Side chains at the interface of a minibinder and an IS200-like transposase

A tryptophan on a loop is the landmark of this site on the target, a transposase IS200-like domain-containing protein from Acidobacteriota. The starting binder was a helical design of 94 residues. All structures and effects on binding described here were computed, and none was measured.

Target sequence: MLDDYGFETYEENEFPQAYLLTFRTFGTWLHGDIRWSVGKSPRSKRESRLIQPNVPLNESMSEEMNQPPVVLNRRQREAVELAINEVCEHRGYSLRAVNARTNHVHSVVTAQVKPEGIVNAFKAYSTRKLRDENLFPRNLKVWSRGRSRRYLWKPRHVIGAIDYVLYSQGWVPFEDWMATWTPAEDDCD

Starting binder sequence: MALANYSRRARRLLKQRIKNVDEVLSAAADPEKYREMLRGTDDAEERELLERAARATPEQREELRRRLVRLLEEDPEITFQKLIDRAMEILDSM

Backbone model:
Amino acid sequence: MLDDYGFETYEENEFPQAYLLTFRTFGTWLHGDIRWSVGKSPRSKRESRLIQPNVPLNESMSEEMNQPPVVLNRRQREAVELAINEVCEHRGYSLRAVNARTNHVHSVVTAQVKPEGIVNAFKAYSTRKLRDENLFPRNLKVWSRGRSRRYLWKPRHVIGAIDYVLYSQGWVPFEDWMATWTPAEDDCD
Amino acid sequence: MALANYSRRARRLLKQRIKNVDEVLSAAADPEKYREMLRGTDDAEERELLERAARATPEQREELRRRLVRLLEEDPEITFQKLIDRAMEILDSM
């Protein structure tokens, strides 16, 4: 929805059909943001991801950068998905799709709340479950800061996002997927 | 939802997923496509699958394709994780 000047807005009394929510394991956003790769060829000596958006130093992030990147194994991913299901059940969110991968989580969620709170709950409760089941050390971070969110205003966008999360092989960014994704012709008016 | 709508969606998923299998295996066979696909792939299991398919012989990649297509034809809604697991099992058997 656009305001009088053509800017997209989000009003408190208006929620999208669903959110596509993404968050990443600690230490992996430096590797996996494909937009950084498209915008510039890396020089042979340096990884372009480390010099993108004028962020010259990561060592100033101190003790957190001493932890290696987190890669989730099968049991950890299963626990994460279970925790997300439990949050959605307790809070009355409609979890349309979830897929925990080795370095990120995608979910499609319908809820009449702001997406930041949803992601914060997913991170907090999945961390707790991992620690309580002795699947992750209590002194280490599981998730990076930040999140990605997409507002899915139309039913066809929700269906495409669900298919992306559940059935895509993950080699394509969401926006590229949606640009080539076509709903079944009899699913649209 | 009507079974007809499920069936039509399953047919579209099948077509899209077979195309994706073909794109992955095409990249596995072509060094330039391989590097480009790895650049866009950050999941460790997906990267491992691509790397293993690239080390396979052309005959092994064709057999992998045939068996993955059969799995998709039997269950167009097989989850992404299960499809990866089956692909790894197939490669292990070769």

That tryptophan, Trp171, lay against binder Val24 and Glu46. The binder's first helix also covered target Asp163 and Tyr167, while its Asp43, Glu45, Gln81 and Asp85 faced a basic patch formed by target Arg74, Arg77 and Arg101. Each mutant carried a pair of binder substitutions, so the reasons offered for outcomes are inferences.

The first mutant, E45K with T79L, ranked far lower than the starting design. Glu45, in the third helix, had formed salt bridges with target Arg77 and Arg101. Lysine kept only the contact with target Thr102, and neighboring binder Asp43 lost its bridge to Arg101, although binder Glu46 gained one. Loop residue Leu79 made fuller contact with target Leu166. Placing a positive charge among arginines was the likelier problem.

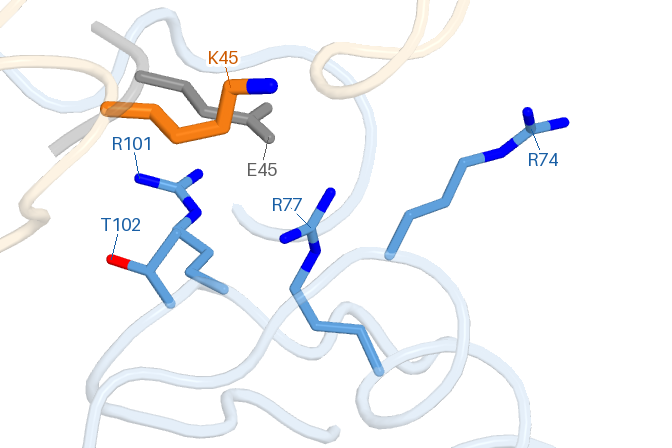
E45K beside target Arg74, Arg77, Arg101 and Thr102, with the old side chain gray, the new one orange and target residues blue. Here and below, any dashes link polar atoms that lie close in one sampled model; the discussion ignores those that don't recur across predictions.

E23R with V24L, both in the first helix, was predicted to stabilize the complex. Glu23 had no lasting target contact, whereas arginine hydrogen-bonded to the backbone of target Trp171 and lay against Val172. Leucine kept valine's contact with Trp171, offering the indole a larger nonpolar surface. Binder Arg8 and Arg12 also gained salt bridges to target Glu185 and Asp187, respectively. This became the best design so far.

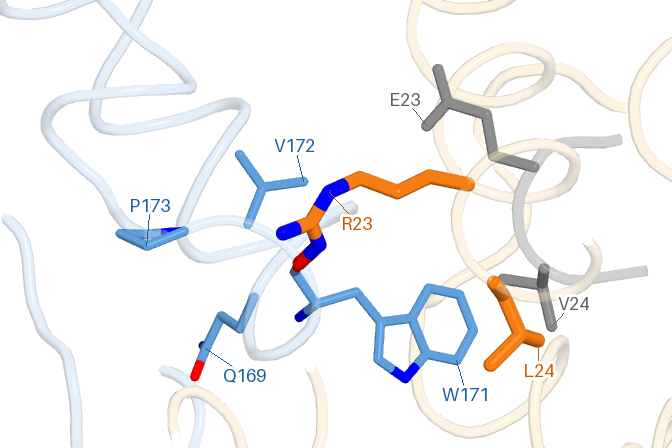
E23R and V24L with target Gln169, Trp171, Val172 and Pro173.

Predicted affinity was lower for L24V with E45D. The restored valine still met target Trp171, but binder Met37 no longer did. Asp45 preserved the salt bridges to target Arg77 and Arg101 while losing contact with Thr102. Each side chain had been shortened by a carbon with its chemistry intact, which suggests that reach mattered at one position or both.

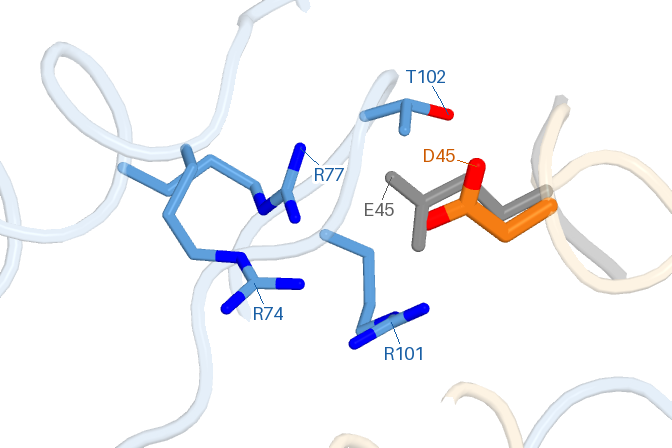
E45D with target Arg74, Arg77, Arg101 and Thr102.

R17W with I84Q was computed to be strongly unfavorable. Arg17, in the first helix, had rested on target Tyr167 and hydrogen-bonded to its backbone, and tryptophan kept only the packing. In the last helix, Gln84 made a hydrogen bond to target Arg101, which isoleucine had merely grazed. That gain was perhaps outweighed by losses along the first helix, where Leu13, Gln16 and Arg23 also gave up contacts.

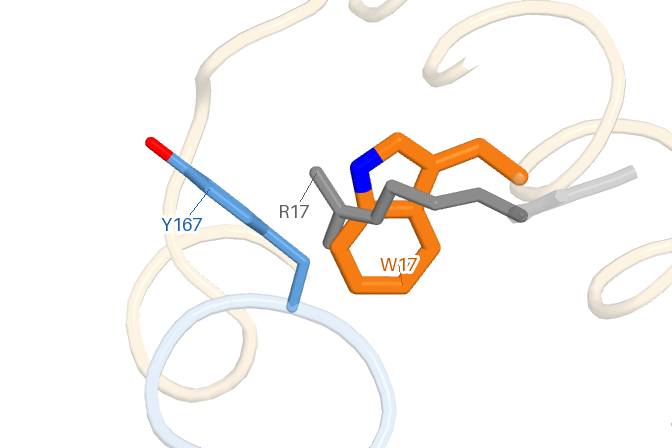
R17W beside target Tyr167.

The mutant combining D42G and F80Y ranked higher. Glycine, in the loop before the third helix, surrendered aspartate's salt bridge to target Arg24, though its flexibility may have suited the turn. Tyr80, in the last helix, retained phenylalanine's packing against target Arg101, Tyr167 and Gln169 and added Ser168. It also hydrogen-bonded to the backbone of Gln169, replacing a main-chain bond to Leu166. An aromatic ring with a polar tip plausibly suited this mixed surface. Both substitutions were carried forward.

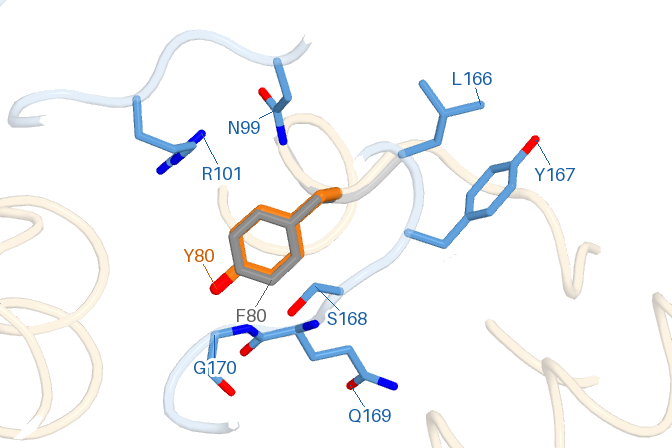
F80Y among target Asn99, Arg101 and residues Leu166 through Gly170.

D43S with L72I ranked far lower, and the binder could not be placed reliably on the target. Loop residue Asp43 had formed a salt bridge with target Arg101 and hydrogen bonds with the side chain and backbone of Thr102. Serine is shorter and uncharged, so it would struggle to replace that network. Leu72 had no persistent target contact, but a beta-branched residue could have disturbed the fourth helix.

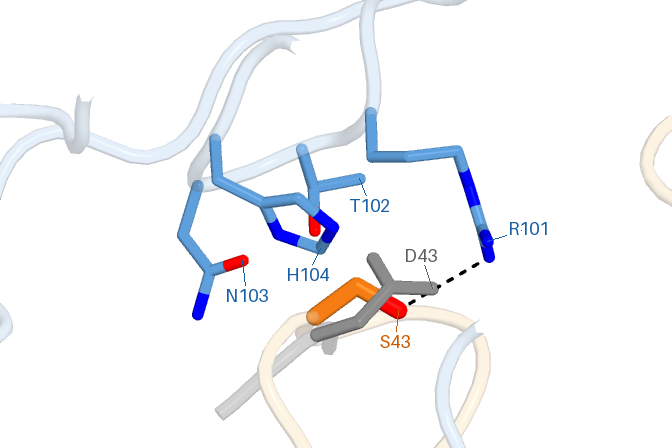
D43S with target Arg101, Thr102, Asn103 and His104.

L13Q with I78V was predicted to destabilize the complex. Leu13, in the first helix, had spanned target Asp163 and Tyr167. Glutamine hydrogen-bonded to the aspartate but left the tyrosine, which binder Glu77 also stopped touching. Position 78, in a loop, only brushed Tyr167 with either side chain. Nonpolar cover for the tyrosine ring seemed worth more than the new hydrogen bond.

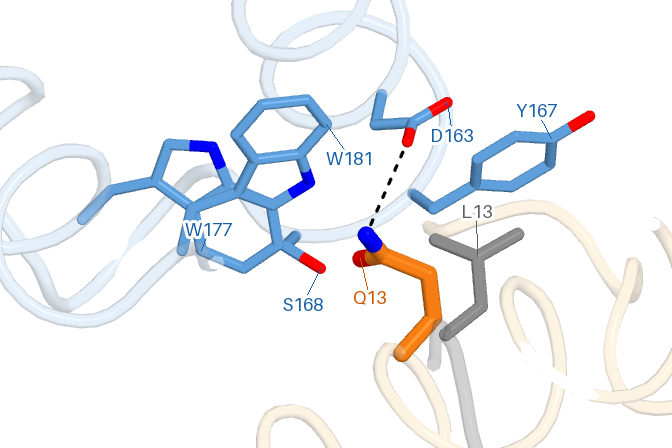
L13Q with target Asp163, Tyr167, Ser168, Trp177 and Trp181.

Predicted affinity was also lower with R39A and G42K. Position 39, in the second helix, had no regular target partner before or after. Lys42 made a backbone hydrogen bond to target Asn103, but binder Gln16 lost target Trp181 and binder Glu46 lost Trp171. Giving up glycine may have constrained the loop, although the local contacts did not clearly explain the result.

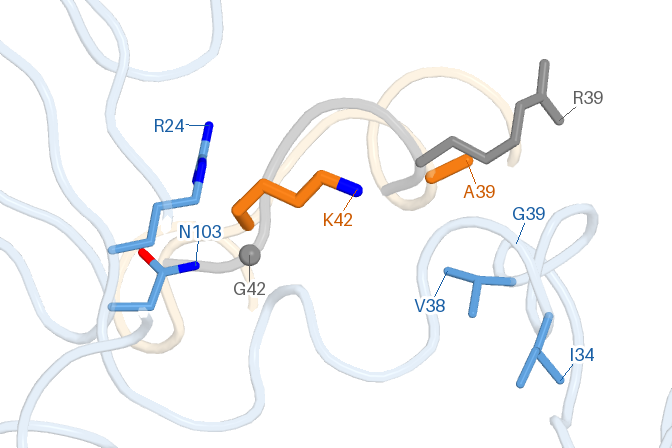
G42K and R39A with target Arg24, Ile34, Val38, Gly39 and Asn103.

Q16L with Q81M was computed to be unfavorable. Gln16, in the first helix, had lain against target Trp177 and Trp181, hydrogen-bonding to Thr180 and the Trp177 backbone. Leucine touched the same residues without those bonds. In the last helix, Met81 lost glutamine's contact with target Arg74 and its hydrogen bonds to Arg77 and Arg101, merely resting against the latter. Methionine was probably a poor partner for these guanidinium groups.

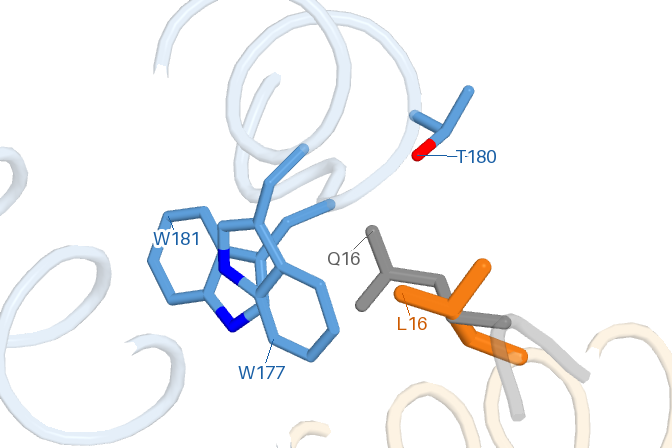
Q16L with target Trp177, Thr180 and Trp181.

N20P with L83F ranked far lower. Asn20 had only skimmed target Val172 and Trp177, and Leu83, in the last helix, had no consistent target contact. Both new side chains reached target Trp171, but the binder shifted, with its Arg12, Arg23 and Glu46 losing contact with target Trp181, Val172 and Gly170, respectively. Proline may have distorted the first helix, or the added phenyl ring may have crowded the interface.

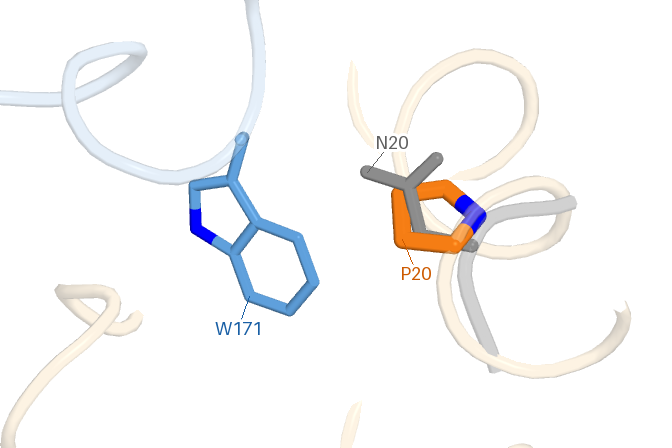
N20P beside target Trp171, with the old binder superimposed on the new pose.

Predicted affinity was higher for Q16F with G40H. Phe16 gave up glutamine's hydrogen bonds and lay against target Trp177, Trp181 and Thr182. Its broad ring may have suited the tryptophans better than leucine had, though the two came with different partner substitutions. His40, in the second helix, reached target Pro173, where glycine had offered no side chain. Binder Thr41 gained a hydrogen bond to the backbone of target Gly170, and binder Arg9 exchanged target Asp163 for Tyr5. This mutant became the best design so far.

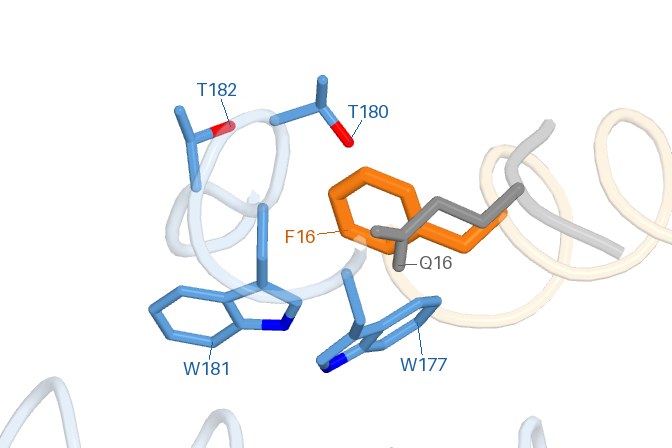
Q16F with target Trp177, Thr180, Trp181 and Thr182.

R39K with T41R was predicted to destabilize the complex. Position 39 remained marginal to the interface. In the adjoining loop, Arg41 met target Leu30 and His31 instead of making threonine's hydrogen bond to Gly170, and binder Asp43 lost its backbone bond to target Asn103. The long side chain apparently traded a close polar fit for less useful contacts.

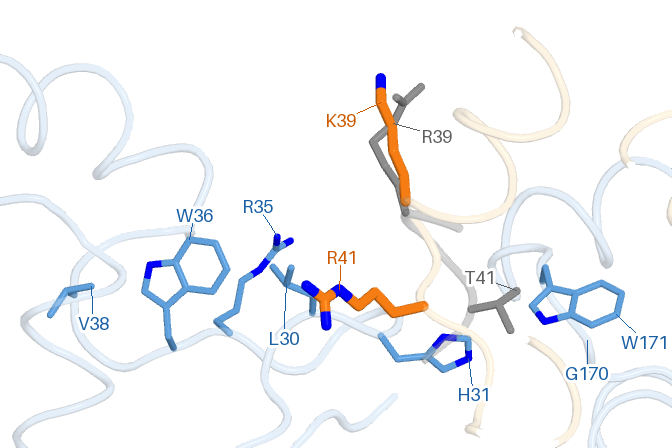
T41R and R39K with target Leu30, His31, Arg35, Trp36, Val38, Gly170 and Trp171.

The R9H and L38S mutant ranked lower. Arg9, in the first helix, had hydrogen-bonded to the backbone of target Asp4 and leaned on Tyr5, whereas the shorter histidine only grazed Asp163. Ser38 lost leucine's faint contact with target Trp36 and may have weakened the second helix's packing within the binder. New salt bridges from binder Arg12 to target Asp186 and from binder Glu45 to target Arg74 did not appear to compensate.

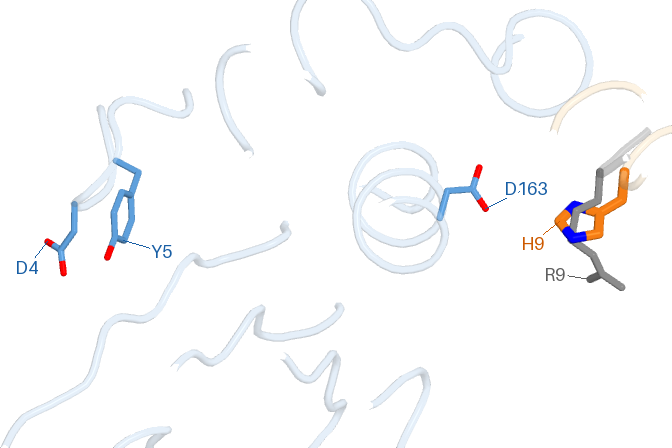
R9H with target Asp4, Tyr5 and Asp163.

R12M with R47F was computed to be strongly unfavorable. Arg12, in the first helix, had bridged to target Asp4 and Asp163 while lying along Trp181, Pro183 and Ala184. Methionine retained only Trp181. Phe47, in the third helix, lost arginine's slight contact with target Arg35 and Trp36. Removing a positive charge from between the aspartates was the more evident cost, even though binder Arg9 returned to Asp163.

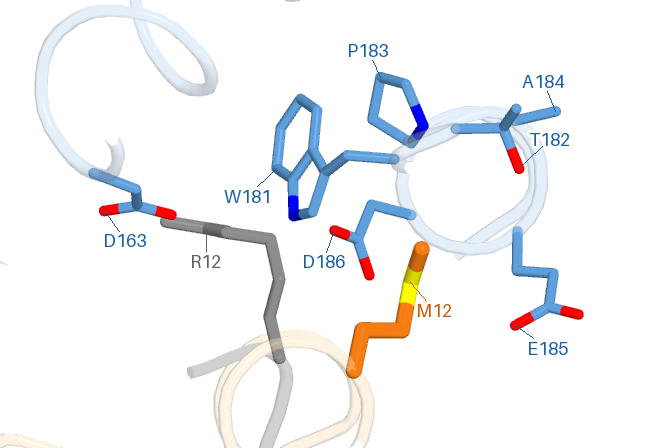
R12M with target Asp163 and residues Trp181 through Asp186.

R17L with I84V ranked far lower and yielded no trustworthy binding arrangement. Beforehand, Arg17 had rested on target Tyr167, and Ile84 had only just reached target Arg101. Both positions had also been changed in the R17W mutant, so arginine's fit to the tyrosine could not be separated from a possible structural role for the isoleucine.

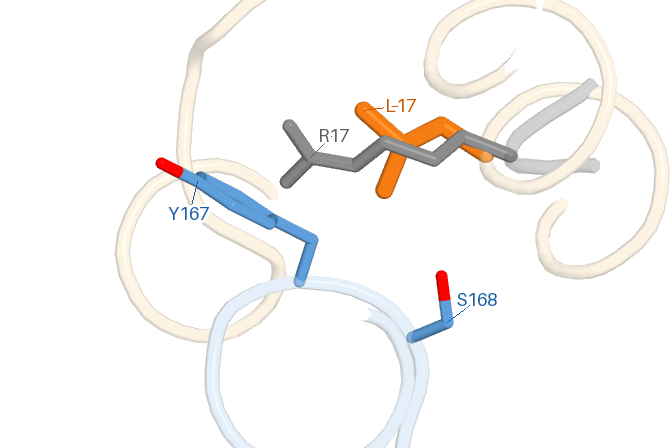
R17L with target Tyr167 and Ser168, the mutant superimposed on the earlier design's pose.

Predicted affinity was much lower for T41W with D43S. Trp41 lay against target Arg24 and, like arginine before it, failed to keep threonine's bond to Gly170. Ser43 made only glancing contacts in place of aspartate's salt bridge and hydrogen bonds, and binder Ala44 lost its packing against target Thr102. Serine at position 43 had now accompanied a large drop with different partners, strengthening the case for the carboxylate.

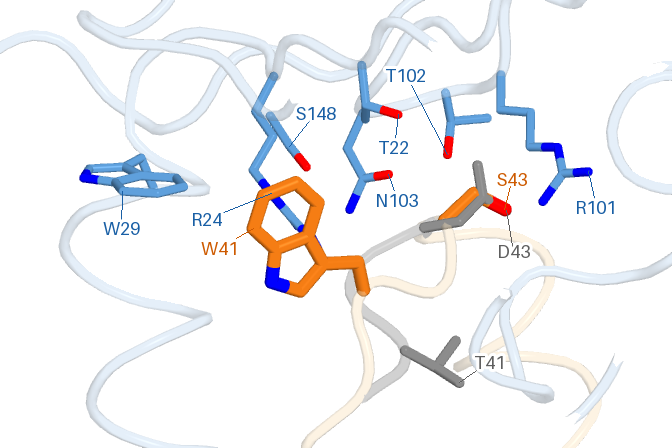
T41W and D43S with target Thr22, Arg24, Trp29, Arg101, Thr102, Asn103 and Ser148, the old binder superimposed on the new pose.

R12F with R17A was predicted to destabilize the complex severely. Phe12 contacted target Trp177, Thr180 and Trp181 but could not replace arginine's salt bridges, and Ala17 fell short of target Tyr167. The binder moved, its Phe16 leaving target Trp181 and its Leu13 leaving Asp163. As with methionine, nonpolar packing at position 12 seemed a poor exchange for the charge, though losing Arg17 may have mattered as much.

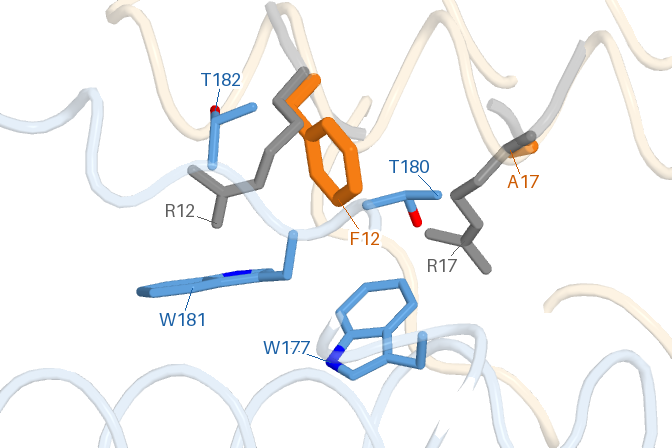
R12F and R17A with target Trp177, Thr180, Trp181 and Thr182, the old binder superimposed on the new pose.

The best design overall was the Q16F and G40H mutant, which also carried E23R, V24L, D42G and F80Y. It ranked far higher than the starting binder, and its interface was predicted with confidence.

Final binder sequence: MALANYSRRARRLLKFRIKNVDRLLSAAADPEKYREMLRHTGDAEERELLERAARATPEQREELRRRLVRLLEEDPEITYQKLIDRAMEILDSM

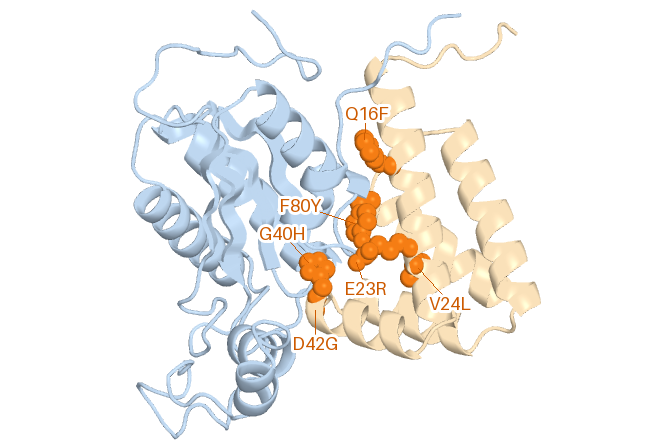
The final complex, with the target pale blue, the binder pale orange and side chains that differ from the start as orange spheres.

For this target, the predictions favored matched charges around a largely nonpolar interface. The target's basic patch and neighboring Thr102 were best met by binder Asp43, Glu45, Gln81 and Asp85, and its acidic side by binder Arg12, with Arg9 reaching the target's N-terminal segment. Target Tyr167 suited binder Leu13, Arg17 and an aromatic residue at 80, preferably tyrosine. Around target Trp171, Val172 and Pro173, the favored binder residues were Leu24, Arg23 and His40, with Phe16 against target Trp177 and Trp181.

The predictions also favored keeping the binder's loop compact, with Thr41 and Gly42. They argued against a positive charge at 45, loss of the carboxylate at 43, replacement of the arginines at 12 and 17, bulky side chains at 41 and proline within the first helix. Because every substitution came with a partner, these preferences are firmest where different mutants agreed, as at positions 12, 17 and 43.